# Editing a minibinder against 4a-hydroxytetrahydrobiopterin dehydratase

The target is 4a-hydroxytetrahydrobiopterin dehydratase from an unclassified Rhodobacter.

Target sequence: MSDQSFSSTICEACTIGAPSATPDELERFLALHSDWKLQAADDYRFLTRAYRFKNYAQALVFTNQVSAIAEAENHHPEITLAYGKATVQWWSHKIKNIHLSDLVFAARTDDIYQTLTIPKV

Starting binder: GPPAIVRIFQEDGEWVYRINLKVAKEYYGLSDEEAKEAAEAFAREALRLTGRKYEADFKQLDDDNYEIRIRFIPQ

The two are predicted to dock like this:
């Protein structure tokens, strides 16, 4: 796990009752995916990143592709869309915290973004 | 930044697309019909990519808020 890309990790051990991501896993993820921020709400922690796009159409394509991987694996982010911007939050509701699966899916969200044409203005 | 037009989240086992029709009109120049059509096409494309069977419910919550709720059917 420590040598592998988060995005390519198969999360077969992601089950109810699994522990939160370790400090080392979080530190490694944030070093590799530096546009993500770790934040805390009153009773949970989550990863968040905002993505910028040339226009609303590109933000919709991005959001559709993230939604598709979320549904395929039954692991859902929160996504907020505005003109030219999508904000994605990953966290595991059952533990109210960040699990390895959230790191995996956050990295896959970055891969989707990198595959799309990044707006230049 | 520009205000959010769509919020996408899971609630009560449903995948929810909530559209702010007022923002769509005031900031993006979309009529209610254009915003609803775009949101429905957007959700339909996302659902097509999953390949899963689903039920969809379409609701006007109030004058400013339109909602698409998706419940996937176990296979």

Nothing here was measured: every structure and outcome is a computed prediction.

## The binder's strands and second helix

Round 1 tries Y17W in the binder's second strand, and predicted binding is about the same. Tyr17 only grazes the target's Ser67, and the larger tryptophan merely adds a light touch on Asn64. The starting design remains the parent sequence.

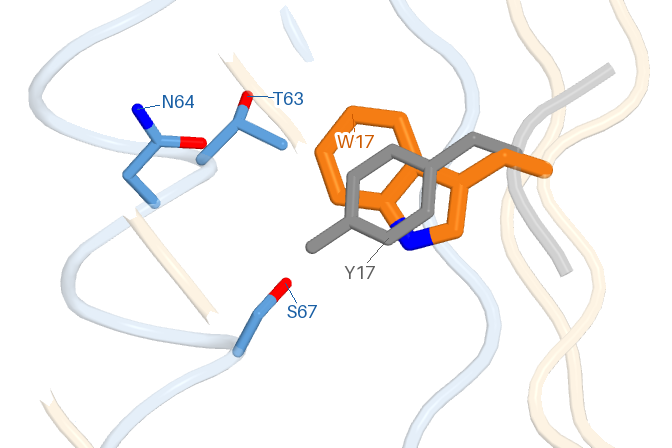
Y17W near the target's Thr63, Asn64 and Ser67, with the old side chain gray, the new one orange and the target blue. In every panel, a dashed line is a polar contact in that particular model; some don't hold up in repeat predictions, and the text doesn't count them.

Round 2 makes V6F in the first strand, which leaves the modelled interface no better or worse and is set aside. Valine and phenylalanine both lie against the target's Leu81 and hydrogen-bond to it backbone to backbone, so the extra bulk finds no new partner.

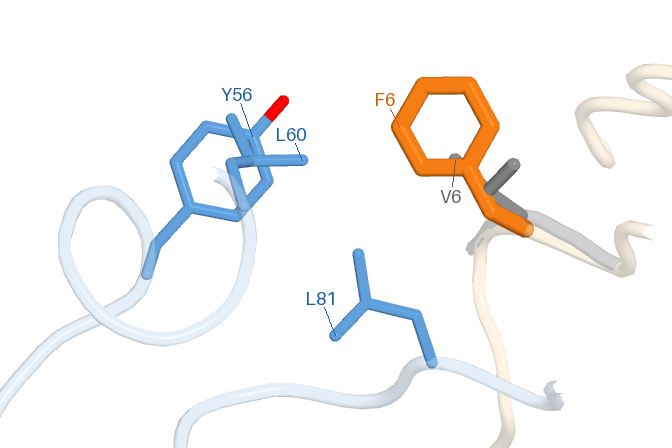
V6F with the target's Tyr56, Leu60 and Leu81.

Round 3 pairs W15L in the second strand with T50S in the second helix. Expected affinity hardly moves, and neither is kept. Trp15 covers the target's Ser67 and His76, whereas leucine just reaches His76. Serine preserves threonine's contact with the target's Glu71.

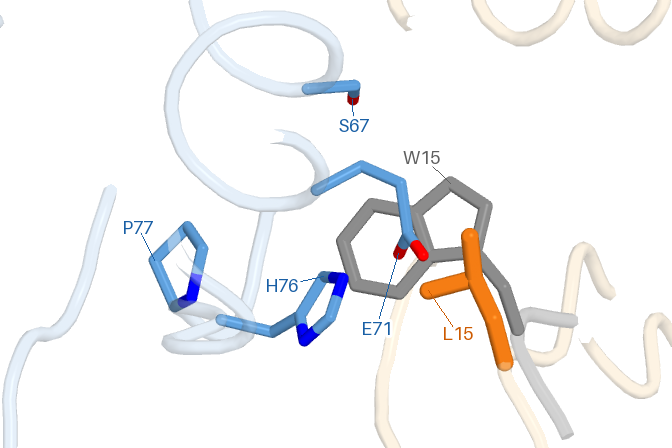
W15L with the target's Ser67, Glu71, His76 and Pro77.

In round 4, E45D in the second helix is level with the parent by the score and is dropped. Either acid only brushes the target's Asn64.

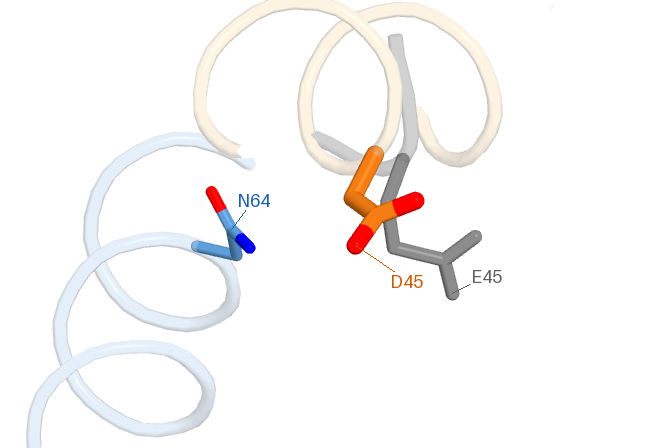
E45D beside the target's Asn64.

With Q10F in round 5, the binder is predicted to bind more tightly. At this first-strand position, glutamine touches and hydrogen-bonds to the target's His76. Phenylalanine gives up the bond but stays against the histidine, suggesting that a nonpolar face suits that ring better. The binder's Trp15 also gains the target's Ala70, though a few contacts elsewhere lapse. Q10F enters the parent sequence.

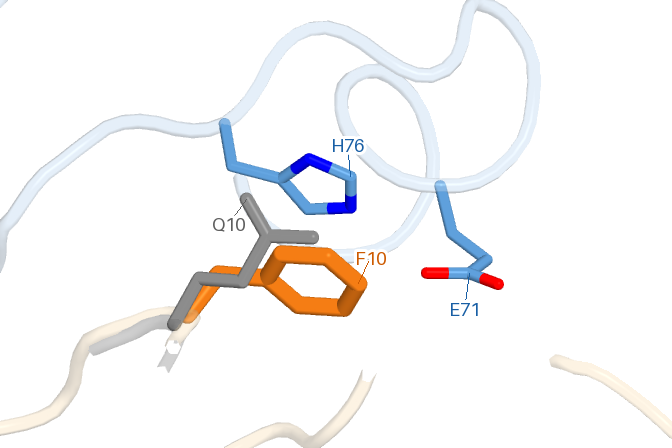
Q10F with the target's Glu71 and His76.

Round 6 combines V6I in the first strand with N20D in the second, and the modelled interface improves. Isoleucine retains valine's backbone bond and side-chain contact with the target's Leu81, while position 20 has no lasting target contact either way. The contacts do not explain the gain or assign it to one edit. Both carry forward.

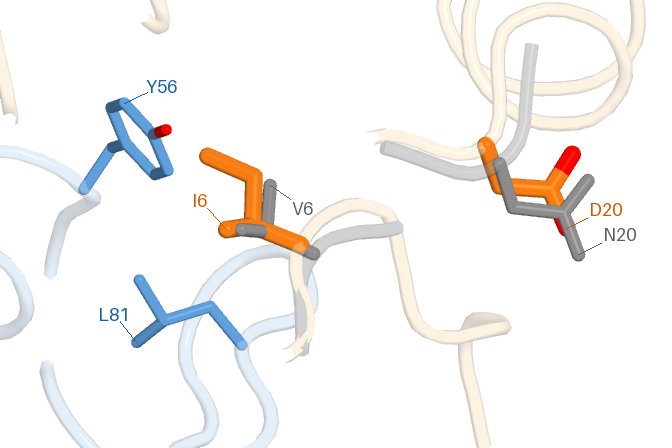
V6I and N20D, with the target's Tyr56 and Leu81.

Round 7 returns to Y17W, and predicted binding is weaker. Tyr17 has no persistent target contact in this parent, and tryptophan again skims the target's Asn64 and Ser67. Meanwhile, the binder's Trp15 loses its contact with Ala70 and its hydrogen bond to Glu71. The bulkier ring may disturb a neighbour that has become more engaged since round 1. Tyrosine stays.

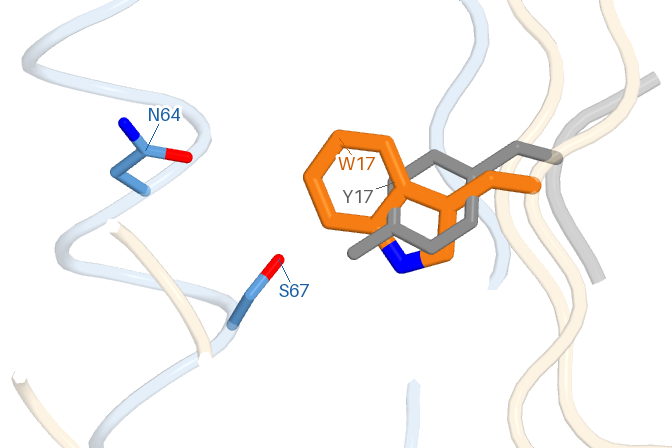
Y17W with the target's Asn64 and Ser67.

Round 8 brings R7K in the first strand and L47Q in the second helix, a pair that is superior by the score. Arg7 forms a salt bridge with the target's Glu78, whereas lysine only lightly touches Glu78, Ile79 and Thr80. Position 47 makes no regular target contact before or after. The gain has no evident cause in the contacts, but the salt bridge appears dispensable. Both edits join the parent sequence.

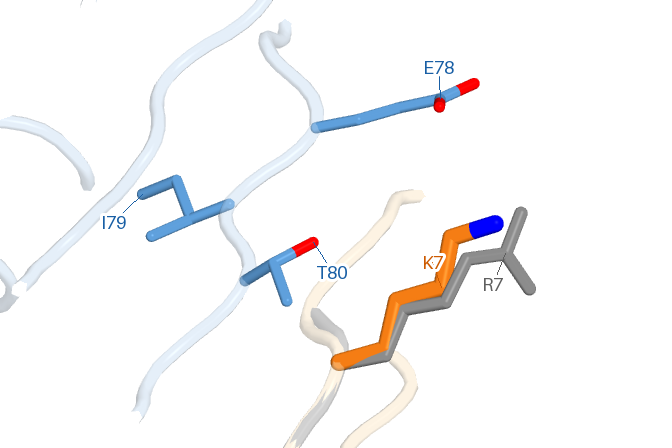
R7K with the target's Glu78, Ile79 and Thr80.

Round 9 tests A4H, in the loop before the first strand, with W15R. Together they are expected to reduce affinity sharply, and both are discarded. Histidine rests on the target's Thr80, which alanine only grazes. Arginine makes a salt bridge with the target's Glu71 and a hydrogen bond to the Ser67 backbone, but forfeits tryptophan's broad cover of Ser67, Ala70 and His76. That lost surface is a plausible cause, although leucine was tolerated in an earlier parent and A4H may contribute.

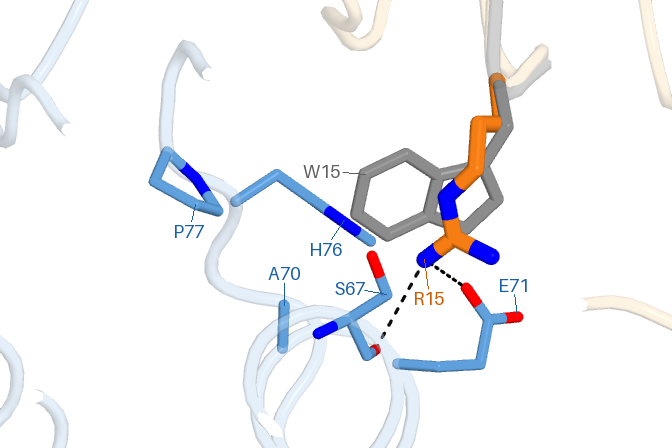
W15R with the target's Ser67, Ala70, Glu71, His76 and Pro77.

## Around the target's Tyr56 and edge strand

Round 10 shortens an acid in the second helix with E34D, and predicted binding is far stronger. Glu34 has no stable target contact, and aspartate only just reaches the target's Tyr56. More changes elsewhere: the binder's Pro2 gains Lys85 and its Ile5 gains Tyr56 and Ala82, while its Phe42 leaves Leu60 and Thr63 and its Tyr28 loses a hydrogen bond to the Tyr83 backbone. The benefit probably comes from a shift in how the whole binder sits. E34D is adopted.

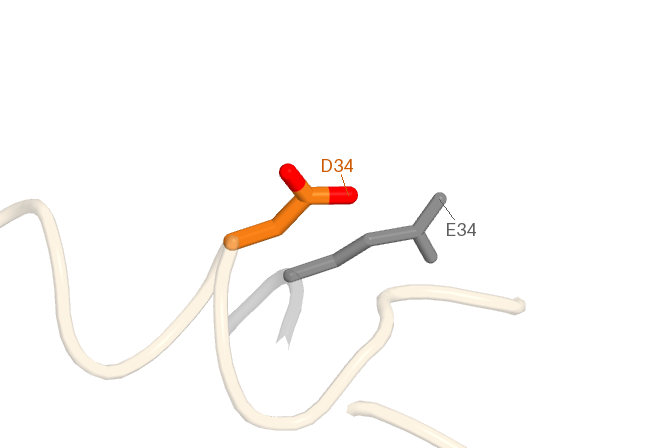
E34D, with the old binder laid onto the new pose and no target residue close enough to be drawn.

In round 11, I8S in the first strand makes the modelled interface deteriorate badly. Both residues form a backbone hydrogen bond with the target's Ile79, but only isoleucine adds side-chain packing against it. The binder's Tyr17 and Ala38 also lose hydrogen bonds to the target's Asn64. Strand pairing seems to need hydrophobic support here, and Ile8 is retained.

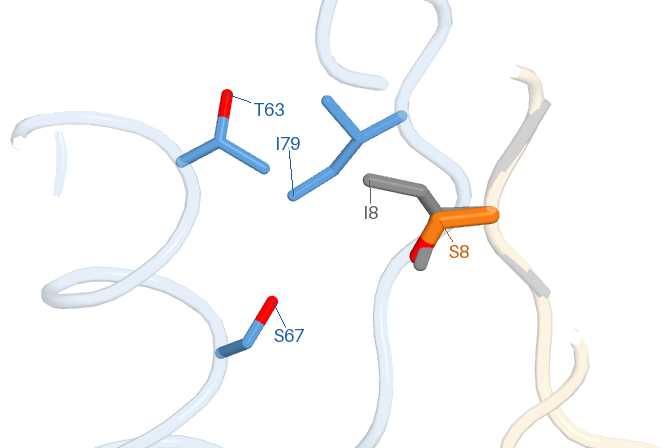
I8S with the target's Thr63, Ser67 and Ile79.

Round 12 joins I5R in the first strand to F42Y in the second helix. The design is predicted to bind much more weakly and goes no further. Ile5 nestles among the target's Tyr56, Ala82 and Tyr83; charged arginine loses all three and keeps only the backbone bond to Leu81. Position 42 moves from the target's Asn64 and Ser67 to Leu60 and Leu81, and hydrogen-bonds to Thr63. Either edit could be responsible.

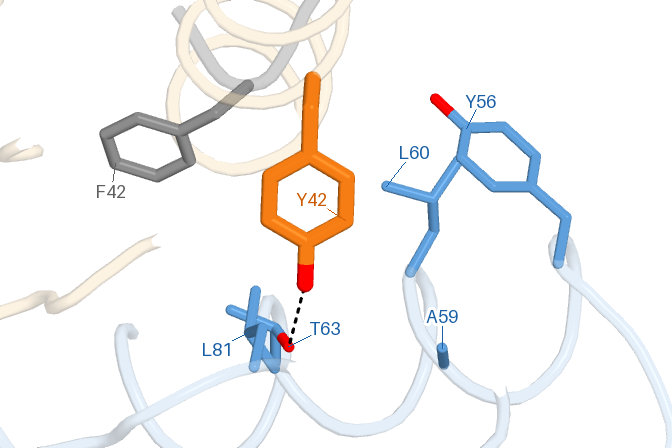
F42Y with the target's Tyr56, Leu60, Thr63 and Leu81, the old binder laid onto the new pose.

## Along the target's helix

Round 13 takes F42Y alone, and it is far inferior by the score. Tyrosine lies against the target's Leu60, Thr63 and Asn64, giving up phenylalanine's contact with Ser67. The binder's Tyr17 loses its bond to Asn64, and its Pro2 and Ile5 slip off Lys85 and Ala82. Accommodating the hydroxyl may displace the binder. Phe42 stays, and since this edit suffices for a large loss, round 12 says little about I5R itself.

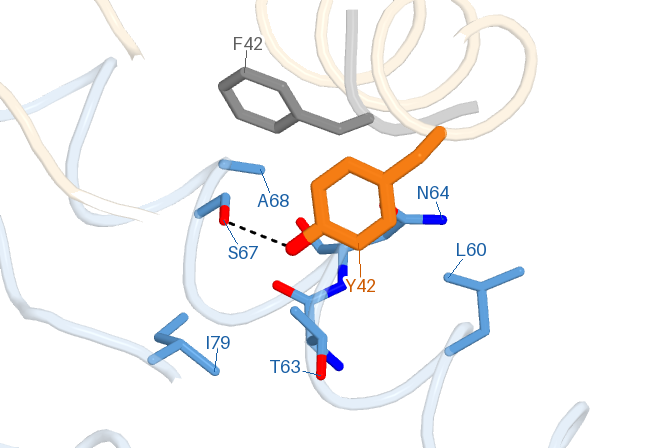
F42Y with the target's Leu60, Thr63, Asn64 and Ser67.

E45N, in round 14, is expected to reduce affinity greatly and is not kept. Glu45 brushes the target's Asn64, Gln65 and Ala68; the shorter, neutral asparagine brushes Leu60 and Asn64, and the binder's Leu49 loses Ile69. Such light contacts explain little. Aspartate was tolerated in the starting design, so the negative charge may matter.

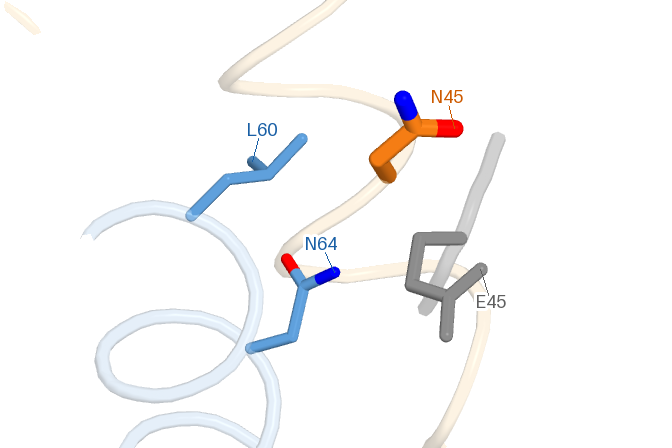
E45N with the target's Leu60 and Asn64, the old binder laid onto the new pose.

## The target's loops and helix contacts

Round 15 introduces F10N, and predicted binding is much weaker. Asparagine still meets the target's His76, but the binder's Trp15 loses packing against Glu71, and its Pro2 and Ile5 lose Lys85 and Ala82. As with the original glutamine, a polar amide seems a poorer partner for His76. Phe10 remains.

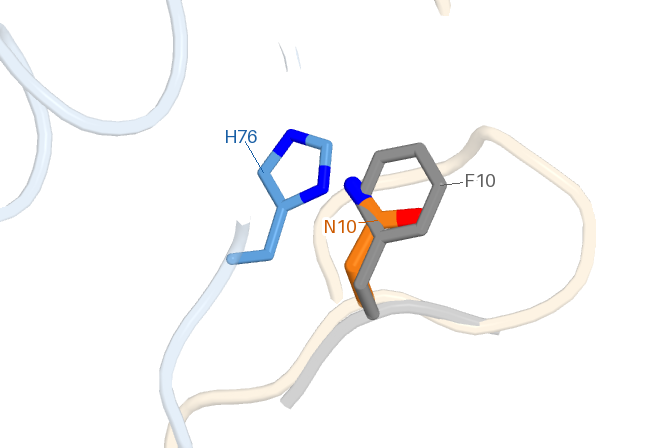
F10N beside the target's His76.

Round 16 places P2M in the binder's opening loop, with essentially no change in predicted binding. Proline touches the target's Ala82 and Lys85. Methionine keeps only Lys85, while the binder's Leu30 gains Tyr83, perhaps an even trade. The parent sequence stands.

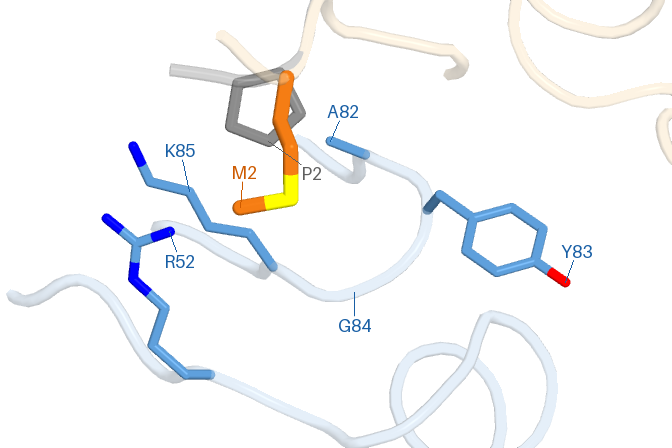
P2M with the target's Ala82, Tyr83, Gly84 and Lys85.

Round 17 couples F10V with L49R in the second helix. The modelled interface holds steady, and neither is adopted. Valine keeps a nonpolar contact with the target's His76, hinting that an aromatic ring is optional. Arginine retains only Ala68 of leucine's target partners Ala68, Ile69 and Ala72. The two effects could offset each other.

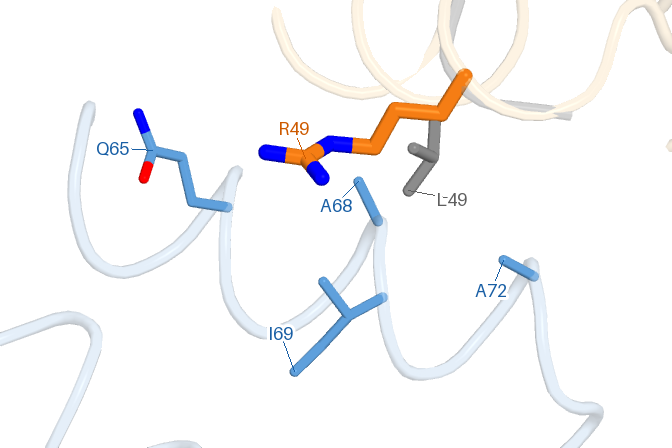
L49R with the target's Gln65, Ala68, Ile69 and Ala72.

Round 18 makes F42L along with R52K in the loop after the second helix, and the binder is predicted to bind more weakly. Leucine touches the target's Leu60 instead of Asn64 and Ser67. Lysine preserves the salt bridge to the target's Glu71 but lacks arginine's hydrogen bonds to the backbone of Glu71 and Ala72. Either loss could matter, and both edits are left behind.

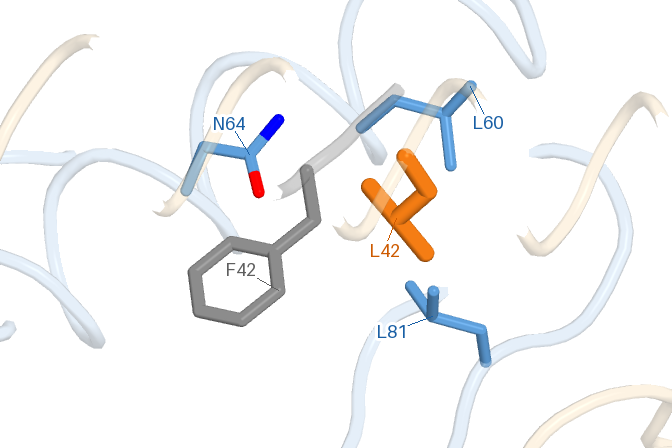
F42L with the target's Leu60, Asn64 and Leu81, the old binder laid onto the new pose.

## What the target wants

The best design is the one from round 10, carrying V6I, R7K, Q10F, N20D, E34D and L47Q. It is far superior to the start by the score, and its interface is modelled with confidence.

Final binder: GPPAIIKIFFEDGEWVYRIDLKVAKEYYGLSDEDAKEAAEAFAREAQRLTGRKYEADFKQLDDDNYEIRIRFIPQ

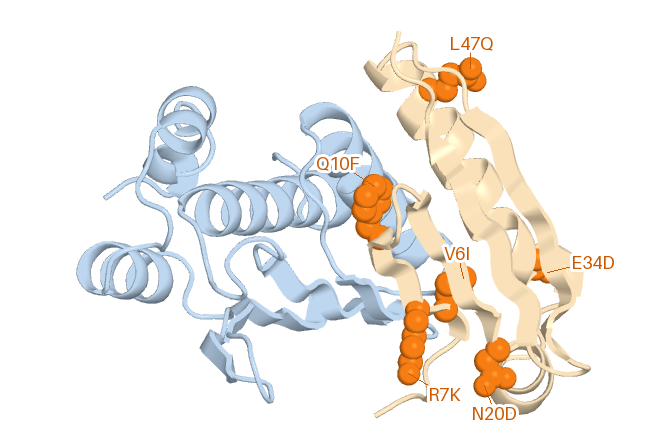
The final complex, with the target pale blue, the binder pale orange and side chains that differ from the start as orange spheres.

The predictions favor a binder strand paired with the target's Ile79 and Leu81 and backed by hydrophobic side chains. Ile8 has the clearest support, with Ile5 and Ile6 completing the patch. Binder position 10 does best with a nonpolar residue against the target's His76, and Trp15 supplies a broad ring beside it.

Along the target's helix, the predictions favor the binder's Phe42 against Asn64 and Ser67, Tyr17 hydrogen-bonded to Asn64, and an acid at position 45. Binder Arg52 holds the target's Glu71 and Ala72, though its contribution is never isolated. At the rim, aspartate is preferred to glutamate at position 34, apparently through the overall pose, while positions 2 and 49 look more tolerant.

The changes to avoid in this binder are serine at 8, polar amides at 10, tryptophan at 17, tyrosine at 42 and asparagine at 45. In these models, a new hydrogen bond or salt bridge is no assurance of improvement, especially when it displaces nonpolar contact.